An antibody that settles on a charged, water-loving protein has a chemical bill to pay: each polar group it buries loses its water and needs a new partner. Our target, an HNH endonuclease 5 domain-containing protein from Actinomycetes, poses that problem with a sequence rich in arginine and histidine. Everything said here about structures and binding comes from computed predictions rather than measurements.

The target sequence: MPKRPCLICGVLSNDSRCPAHQRRRSTMERSRRAQAVAAHRAQHGNWCPGWQRDAHAADDLTADHVTPVAAGGSESGPLQCLCRSCNSRKRDSIERG

The starting antibody Fv: VH: EVKLLESGGGLVQPGGSLKLSCAASGFTFSDYYMNWVRQAPGKGLEWIGEISRSGGTINYTPSLKDKFIISRDNAKNTLYLQMIKVRSEDTALYYCVRRKEMFKPPDSWGQGTLVTVSA VL: QAVVTQESALTTSPGETVTLTCRSSTGAVTEFSYLNWVQEKPDHLFTGLIGGVSNRLPGVPARFSGSLIGDKAALTITGAQTEDEAIYFCALIVNRLWVFGGGTKLTVL

This is the structural model for those sequences.
């Protein structure tokens, strides 16, 4: 794929962001996700709402976008907390659908 | 078209029992959490409880859990509410409400069935 | 245990912007309260409006929007219409339990 200018600084790169701005974005996303998991645990405990299965106890909660960015959601859009297997089920259902 | 039709309401004496039903159609019933919500005359909404898709988990408003038993029969597409030792404050419209996921809002309500507790 | 508080009544006029609020006794309302808004019209006709604090349900007019303002959730109607006269309930989840607010009677004159 042809190189393109970084969305932030204009330096040509293989991605929409140069390596430095990609690292900064990744750090911000990890912090936001960690805060989301903490907020969910504060209100609901170690509990997964479930995706196409019943809600259940889970200690491997992760936060991800309600609408995945790959499916057209905003990077700053709302997050939801699901266990790892339920996040995987959600991604699979969107790809098939 | 999604339809939720409650039935089994009516006049019942204090101390009596009553079992309400909600017949579901137009969707895959076993894919949804099901809820009972009631509304006393001139009052707001009170959540009674929610039963999971499989029926394996049931959550109730704590003050109501000894008064009601929620169950479902996925083969019959029917939700149930067993009312135990009813009192006058149990007079209300009882609504069947579906929800896809915990984090999603209720998206269909029945029209309600009226329970009147009177001597 | 949680008590959810809403204004008991509000009055607005067609074309005006009105904001209804929803507060929880257990703390600030957050996106993880899974707060939603429901409209009740005569006779006991319930329609979901907003889920996940801010996400409009399909078919809900764009004049309805949901947000967080400080510690509360808010439902804003931008350009109220006479058919918006109704009772509006908020509901949220604390520790797997649904809790409804008392409802706000909106009058549009």
């Amino acid at each position: 794929m042809p190189k393109r200018p970084c969305l932030i600084c204009g330096v040509l790169s293989n991605d929409s962001r140069c390596p430095a701005h990609q690292r900064r974005r990744s750090t911000m996303e990890r912090s936001r996700r960690a805060q989301a998991v903490a907020a969910h645990r504060a209100q609901h405990g170690n509990w997964c709402p479930g995706w196409q299965r019943d809600a259940h106890a889970a200690d491997d909660l992760t936060a991800d976008h309600v609408t995945p960015v790959a499916a057209g959601g905003s990077e700053s859009g709302p997050l939801q907390c699901l266990c790892r297997s339920c996040n995987s089920r959600k991604r699979d259902s969107i790809e098939r659908g | 078209e999604v339809k939720l039709l409650e039935s089994g309401g009516g006049l019942v004496q204090p101390g009596g029992s009553l079992k309400l039903s909600c017949a579901a159609s137009g969707f895959t019933f076993s894919d949804y959490y099901m809820n009972w919500v009631r509304q006393a005359p001139g009052k707001g909404l009170e959540w009674i409880g929610e039963i999971s898709r499989s029926g394996g988990t049931i959550n109730y408003t704590p003050s109501l859990k000894d008064k009601f038993i929620i169950s479902r029969d996925n083969a019959k597409n029917t939700l149930y509410l067993q009312m135990i030792k009813v009192r006058s404050e149990d007079t209300a419209l009882y609504y069947c409400v579906r929800r896809k996921e915990m984090f999603k809002p209720p998206d269909s309500w029945g029209q309600g069935t009226l329970v009147t507790v009177s001597a | 245990q949680a008590v959810v508080t809403q204004e008991s009544a509000l009055t607005t006029s067609p074309g005006e912007t009105v904001t209804l609020t929803c507060r929880s006794s257990t703390g600030a309302v957050t996106e993880f309260s899974y707060l939603n808004w429901v409209q009740e019209k005569p006779d006991h006709l319930f329609t979901g409006l907003i889920g996940g604090v801010s996400n409009r349900l399909p078919g809900v007019p764009a004049r309805f929007s949901g947000s967080l303002i400080g510690d509360k959730a808010a439902l804003t109607i931008t350009g109220a219409q006479t058919e918006d006269e109704a009772i509006y309930f908020c509901a949220l989840i604390v520790n797997r339990l649904w809790v409804f607010g008392g409802g706000t009677k909106l009058t549009v004159l």

Numbering runs sequentially along each chain. Each mutant is built from and compared with the reference, the best design so far. We begin with the starting antibody, which has no reliable modelled position on the target.

## Mutant 1

Q: Would adopting heavy-chain R53L, E101T and M102Q improve our hit?

A: Yes, a large predicted improvement, and this becomes the reference. A defined complex appears. Heavy-chain L53 rests against target Q52 and R53, its backbone hydrogen-bonding to target D54. Heavy-chain T101 lies against target G50 and W51, while heavy-chain Q102 hydrogen-bonds to target W47 and touches P49 and A55. Removing a positive charge beside target R53 may help, but the three mutations share the credit.

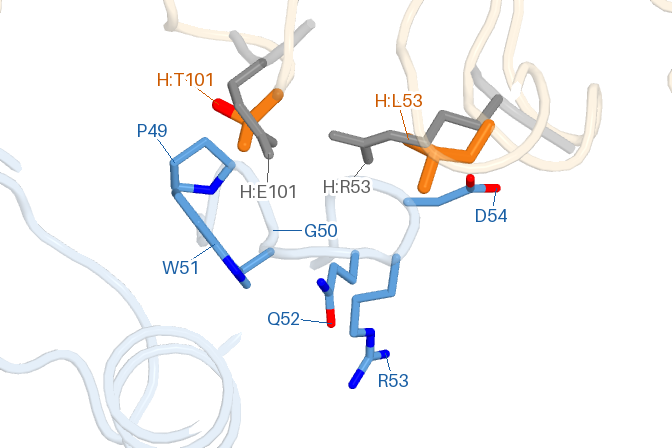
Heavy-chain R53L and E101T beside target P49 through D54, with old side chains gray, new ones orange and target residues blue. Each close-up shows one of several predicted models, with close polar atoms joined by dashes; some don't hold up in repeat predictions, and the text doesn't count them.

## Mutant 2

Q: Does the mutant with heavy-chain D31S, L53Y, T101E and P106S bind less well than the reference?

A: Yes, far less well in the prediction. Heavy-chain Y53 still touches target Q52 and R53, but heavy-chain positions 53 and 54 both lose backbone hydrogen bonds to target D54. Heavy-chain E101 keeps target W51 and bonds to the Q52 backbone, yet gives up G50. The other two positions make no lasting contact, so the lost bonds are a plausible cause.

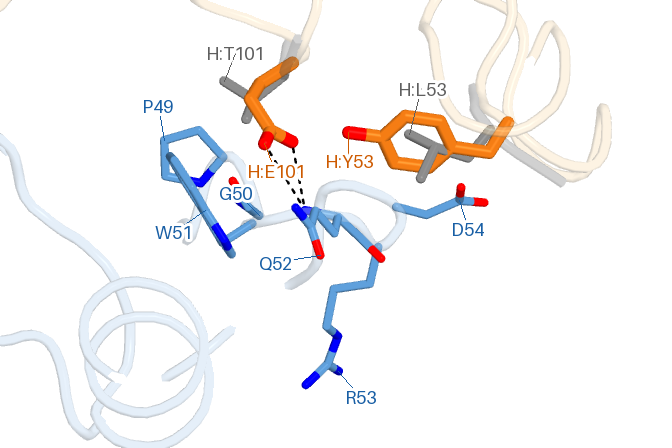
Heavy-chain L53Y and T101E beside target P49 through D54.

## Mutant 3

Q: What happens if we go with heavy-chain K100M plus light-chain F32S and Y34T?

A: Predicted binding gets much weaker, and no dependable complex remains. In the reference, light-chain F32 nestles against target A36, A39, H40 and C81, light-chain Y34 hydrogen-bonds to target H40, and heavy-chain K100 touches target W51. Serine and threonine are probably too short to replace the two rings.

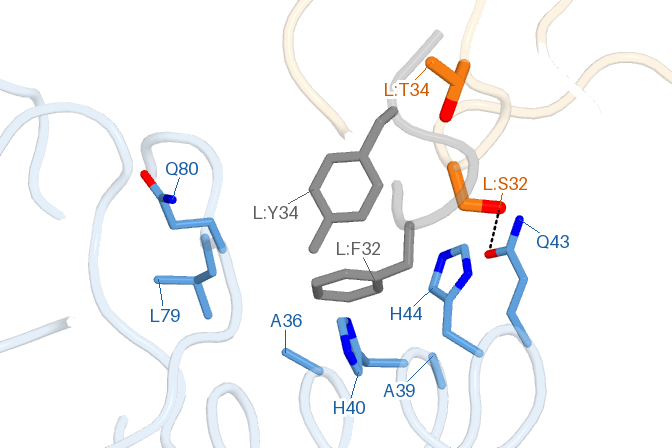
Light-chain F32S and Y34T near target A36, A39, H40, Q43 and H44.

## Mutant 4

Q: Can heavy-chain S52A, L53P, S54D and K104N out-bind the reference?

A: No, this mutant is predicted to fall far short, with no settled placement. Heavy-chain S52, L53 and S54 all hydrogen-bond to target D54 in the reference. Alanine lacks a hydroxyl, proline lacks a backbone NH, and aspartate brings a like charge, so each could spoil that arrangement. The bond from heavy-chain K104 to target Q80 is also at stake.

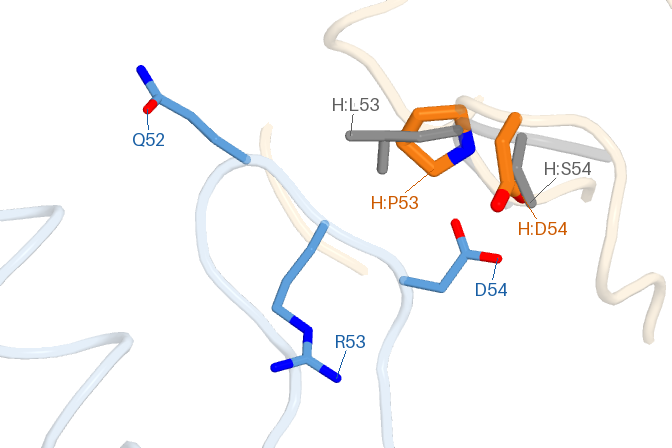
Heavy-chain L53P and S54D, laid onto the reference pose, beside target Q52, R53 and D54.

## Mutant 5

Q: Would heavy-chain S52H with light-chain F32L, S33Y and R96W bind less well?

A: Yes, much less well by prediction, and its position becomes uncertain. Besides the heavy-chain S52 hydroxyl and light-chain F32 ring, it alters light-chain S33, whose backbone bonds to target Q43, and light-chain R96, which bonds to the target H44 backbone and touches W47. Large rings replacing small serines may crowd the interface.

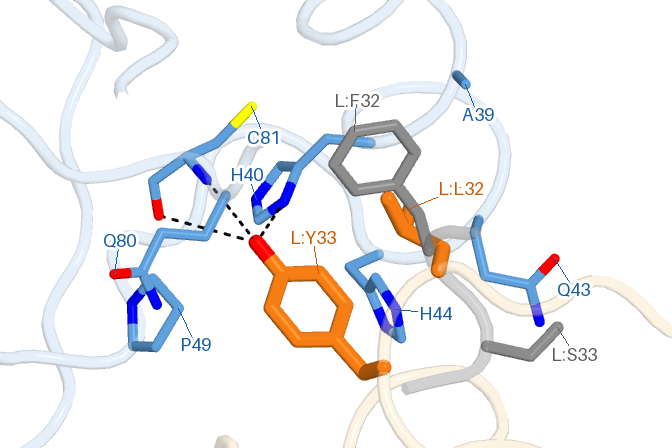
Light-chain F32L and S33Y near target A39, H40, Q43 and H44.

## Mutant 6

Q: Would switching to heavy-chain S52T, T101V and F103L plus light-chain S33R improve our hit?

A: No, a major predicted setback that leaves the docking unresolved. The heavy-chain changes look mild, but F103L removes a ring lying against target H44, W47 and P49, T101V removes a hydroxyl beside target W51, and S52T adds a branch beside target D54. Light-chain S33R adds bulk and charge near target Q43. Any could be responsible.

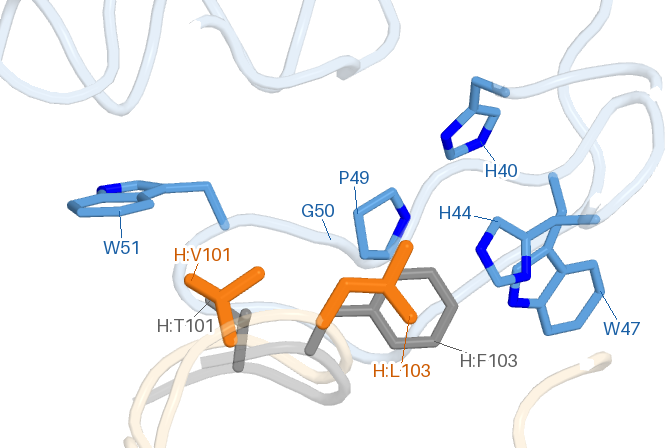
Heavy-chain F103L and T101V near target H44, W47, P49, G50 and W51.

## Mutant 7

Q: Does heavy-chain L53H with light-chain E31M and Y34Q bind less well?

A: Yes, the prediction is far worse, with no trustworthy binding geometry. Methionine cannot reproduce the hydrogen bond from light-chain E31 to the target L79 backbone, and glutamine may not reach target H40 as light-chain Y34 does. Heavy-chain position 53 also receives a ring again, next to target Q52 and R53.

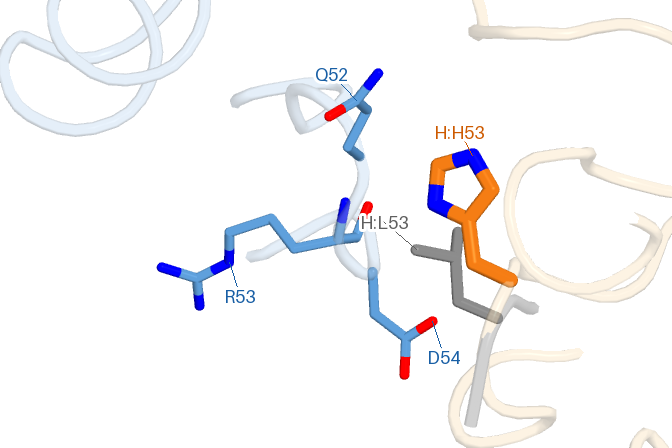
Heavy-chain L53H beside target Q52, R53 and D54.

## Mutant 8

Q: What happens with light-chain E31M, F32H and R96M?

A: Modelled binding weakens sharply, and the antibody finds no clear seat. The side chains that bond to the backbones of target L79 and H44 both become methionine. Histidine keeps a ring at light-chain position 32, but a smaller, more polar one that may suit target A36 and A39 poorly.

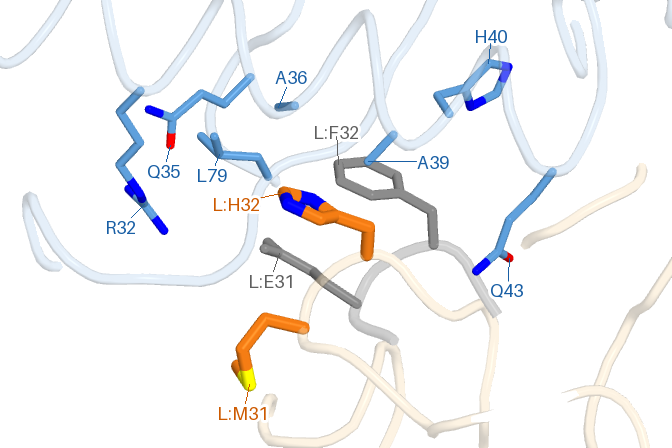
Light-chain F32H and E31M, laid onto the reference pose, near target A36, A39, H40 and L79.

## Mutant 9

Q: Can light-chain E31D and F32Y out-bind the reference?

A: No, it is a predicted tie, so the reference stays. Light-chain Y32 keeps target A36, A39, H40 and the backbone bond to H44, losing only C81. The shorter light-chain D31 loses its bond to target L79. That bond looks dispensable, and a six-membered ring seems to preserve the fit.

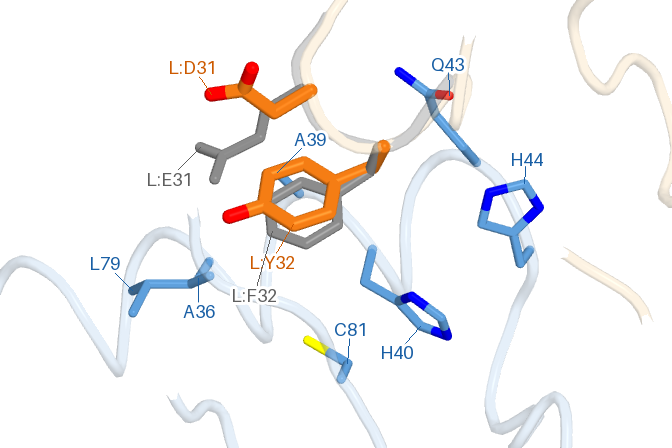
Light-chain F32Y and E31D near target A36, A39, H40, H44, L79 and C81.

## Mutant 10

Q: Would light-chain G52Y and R96T bind less well?

A: No, this pair is expected to bind better, and it becomes the reference. Light-chain G52 only grazes target P78, whereas tyrosine spreads across V66, P78 and Q80. Light-chain T96 merely brushes target H44, giving up arginine's hydrogen bond and W47 contact. Elsewhere, light-chain E31 gains a salt bridge to target R32, and heavy-chain K104 trades target Q80 for W51. Covering the nonpolar valine and proline is a likely benefit, though neither mutation is tested alone.

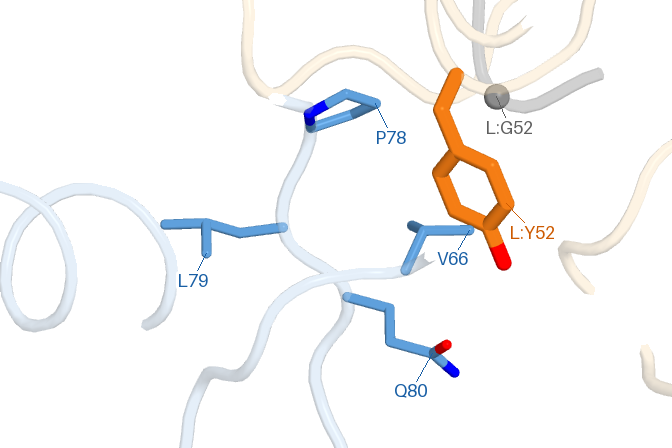
Light-chain G52Y beside target V66, P78, L79 and Q80.

## Mutant 11

Q: Would moving to heavy-chain L53F and light-chain N55Y improve our hit?

A: No, a large computed setback, with no convincing complex. Light-chain N55 already touches target P78, so a tyrosine there may crowd the patch. Heavy-chain F53 is another ring beside target Q52 and R53, perhaps too rigid for that spot.

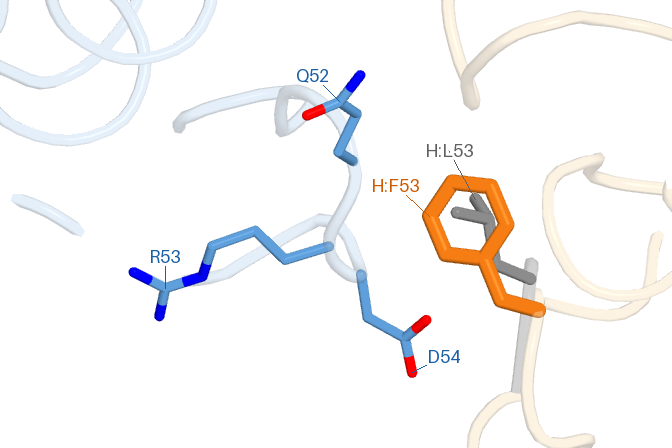
Heavy-chain L53F beside target Q52, R53 and D54.

## Mutant 12

Q: Does heavy-chain L53Q, K100E and K104L with light-chain I93K bind less well?

A: No, it is predicted to bind better, and all four mutations enter the reference. Heavy-chain Q53 keeps the target R53 contact and the backbone bond to D54, and adds a bond to the target R53 backbone, which leucine's side chain cannot make. Heavy-chain E100 gains contact with target W51, and heavy-chain L104 retains it. Light-chain K93 loses isoleucine's faint touch on target H44. Nearby, heavy-chain Q102 shifts its bond from target W47 to the P49 backbone. Shedding two heavy-chain lysines may also suit this arginine-rich target.

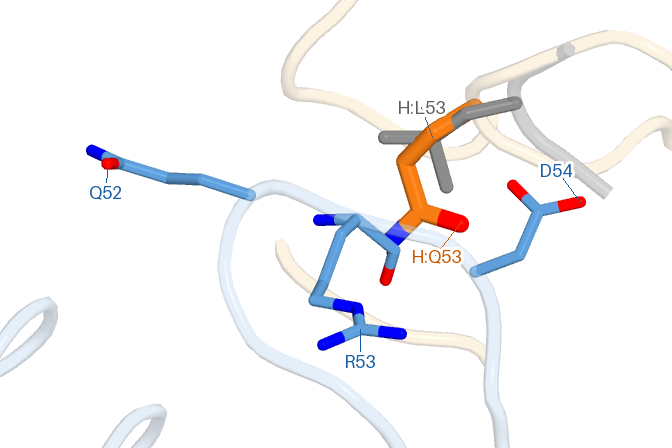
Heavy-chain L53Q beside target Q52, R53 and D54.

## Mutant 13

Q: What happens if we choose heavy-chain S54G and I58T?

A: Predicted binding gets weaker. Heavy-chain G54 keeps its backbone bond to target D54 but lacks serine's hydroxyl bond. Heavy-chain position 58 has no lasting contact either way. Although heavy-chain Q53 gains backbone partners at target P49 and G50, heavy-chain Q102 loses its P49 bond and light-chain F32 loses target H40 and Q43. The missing hydroxyl is the likelier trigger.

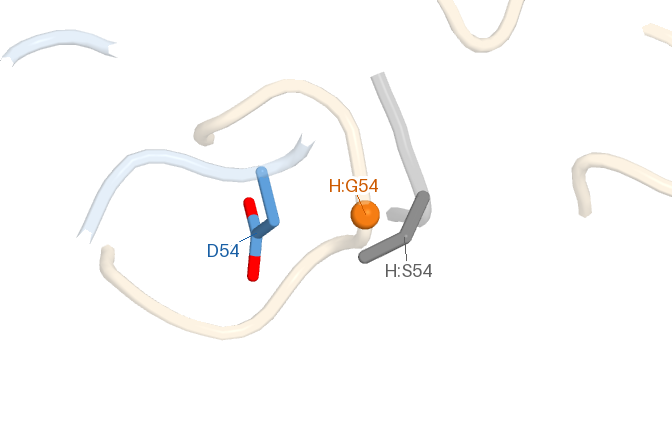
Heavy-chain S54G beside target D54.

## Mutant 14

Q: Can heavy-chain S54G and I58T, joined by light-chain K93I, out-bind the reference?

A: No, it ties in the prediction. Only light-chain I93 separates it from the previous mutant, so restoring isoleucine recovers the lost ground. That residue just skims target Q43 and H44, too little to explain the recovery, although the antibody also shifts position. This suggests light-chain I93K did not drive the gain in mutant 12.

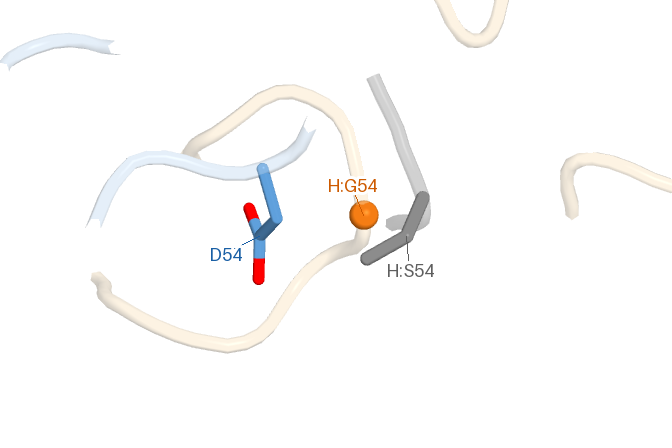
Heavy-chain S54G beside target D54.

## Mutant 15

Q: Would heavy-chain S54G and light-chain K93I alone bind less well?

A: No, about as well by prediction, and the reference stays. The antibody shifts again, with heavy-chain Q53 gaining contacts at target P49 and D54 while heavy-chain Q102 leaves target P49 and heavy-chain L104 leaves target W51. The result matches the previous mutant, so heavy-chain I58T appears to matter little.

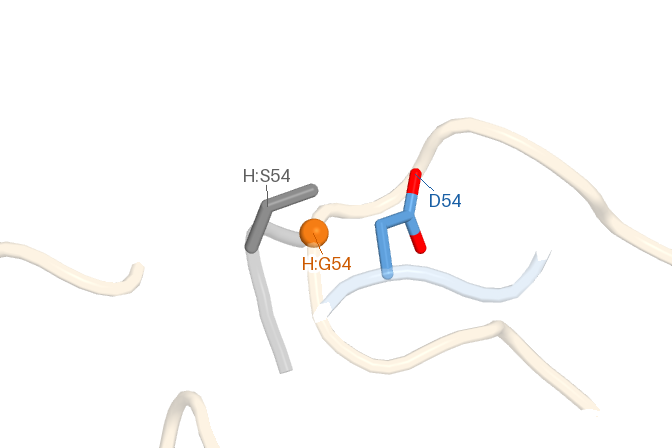
Heavy-chain S54G beside target D54.

## Mutant 16

Q: Would taking heavy-chain S52L with light-chain F32R and Y52H improve our hit?

A: No, a severe predicted setback, with no credible docking. Leucine cannot bond to target D54 as heavy-chain S52 does. Light-chain R32 puts a charge where phenylalanine meets target A39, H40, Q43 and H44, and light-chain H52 offers a smaller ring to target V66, P78 and Q80. Three separate contact patches change at once.

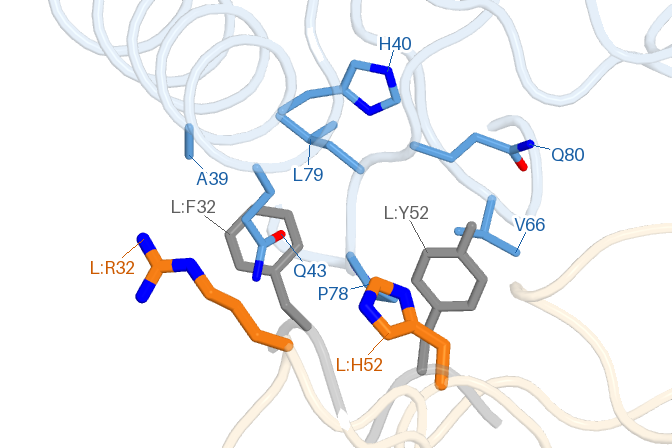
Light-chain Y52H and F32R near target A39, H40, Q43, V66, P78 and Q80.

## Mutant 17

Q: Does the mutant with light-chain Y34F and S54V bind less well?

A: Yes, far less well as modelled, and its placement is in doubt. Light-chain Y34 now hydrogen-bonds to target H44, and phenylalanine removes just the hydroxyl. Light-chain S54 only brushes target P78. The hydroxyl is the natural suspect, but the valine cannot be ruled out.

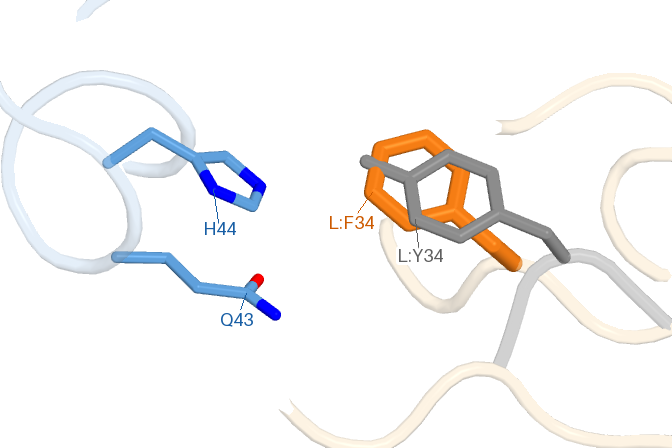
Light-chain Y34F beside target Q43 and H44.

## Mutant 18

Q: What happens with light-chain F32L and S54Y?

A: Expected binding gets weaker, though the complex holds. Light-chain L32 keeps target A39 and Q43, adding a backbone bond to Q43, but loses H40 and H44. Light-chain Y54 makes fuller contact with target P78 than serine does. That apparently cannot offset losing the ring's contact with both histidines.

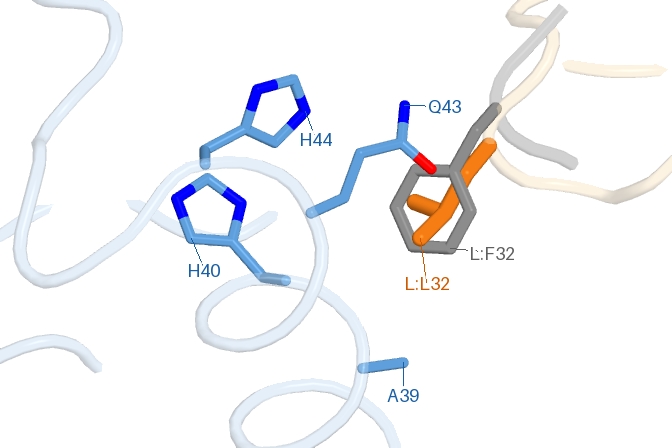
Light-chain F32L beside target A39, H40, Q43 and H44.

## What this target wants

The best design is mutant 12, with a confidently modelled interface and far better predicted binding than the start. It carries heavy-chain R53Q, K100E, E101T, M102Q and K104L, and light-chain G52Y, I93K and R96T.

Its sequence: VH: EVKLLESGGGLVQPGGSLKLSCAASGFTFSDYYMNWVRQAPGKGLEWIGEISQSGGTINYTPSLKDKFIISRDNAKNTLYLQMIKVRSEDTALYYCVRRETQFLPPDSWGQGTLVTVSA VL: QAVVTQESALTTSPGETVTLTCRSSTGAVTEFSYLNWVQEKPDHLFTGLIGYVSNRLPGVPARFSGSLIGDKAALTITGAQTEDEAIYFCALKVNTLWVFGGGTKLTVL

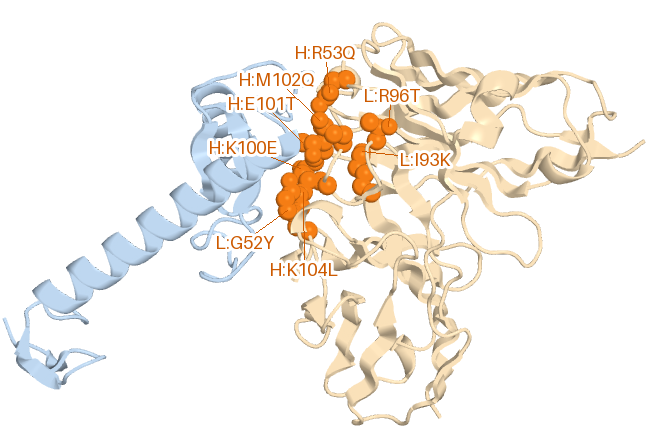
The final complex, with the target pale blue, the antibody pale orange and side chains that differ from the start as orange spheres.

At target D54, the predictions favor small hydroxyl donors at heavy-chain positions 52 and 54, although glycine at 54 ties when paired with light-chain I93. Between them, they favor a flexible, uncharged side chain, glutamine or leucine, with a backbone free to hydrogen-bond. Around target W51 they favor heavy-chain E100, T101 and L104, with heavy-chain Q102 bonding to the target P49 backbone and the heavy-chain F103 ring against target H44 and P49.

On the target helix from A39 to H44, the predictions favor phenylalanine or tyrosine at light-chain position 32 and a hydroxyl-bearing tyrosine at 34. At target V66 and P78, they favor light-chain Y52 beside the compact light-chain N55, which bonds to target T67.

Every mutant that puts a ring at heavy-chain position 53, replaces heavy-chain S52 or light-chain Y34, or removes the six-membered ring at light-chain position 32 fares worse in the predictions. Those changes always come with others, so treat them as risks to avoid rather than proven causes.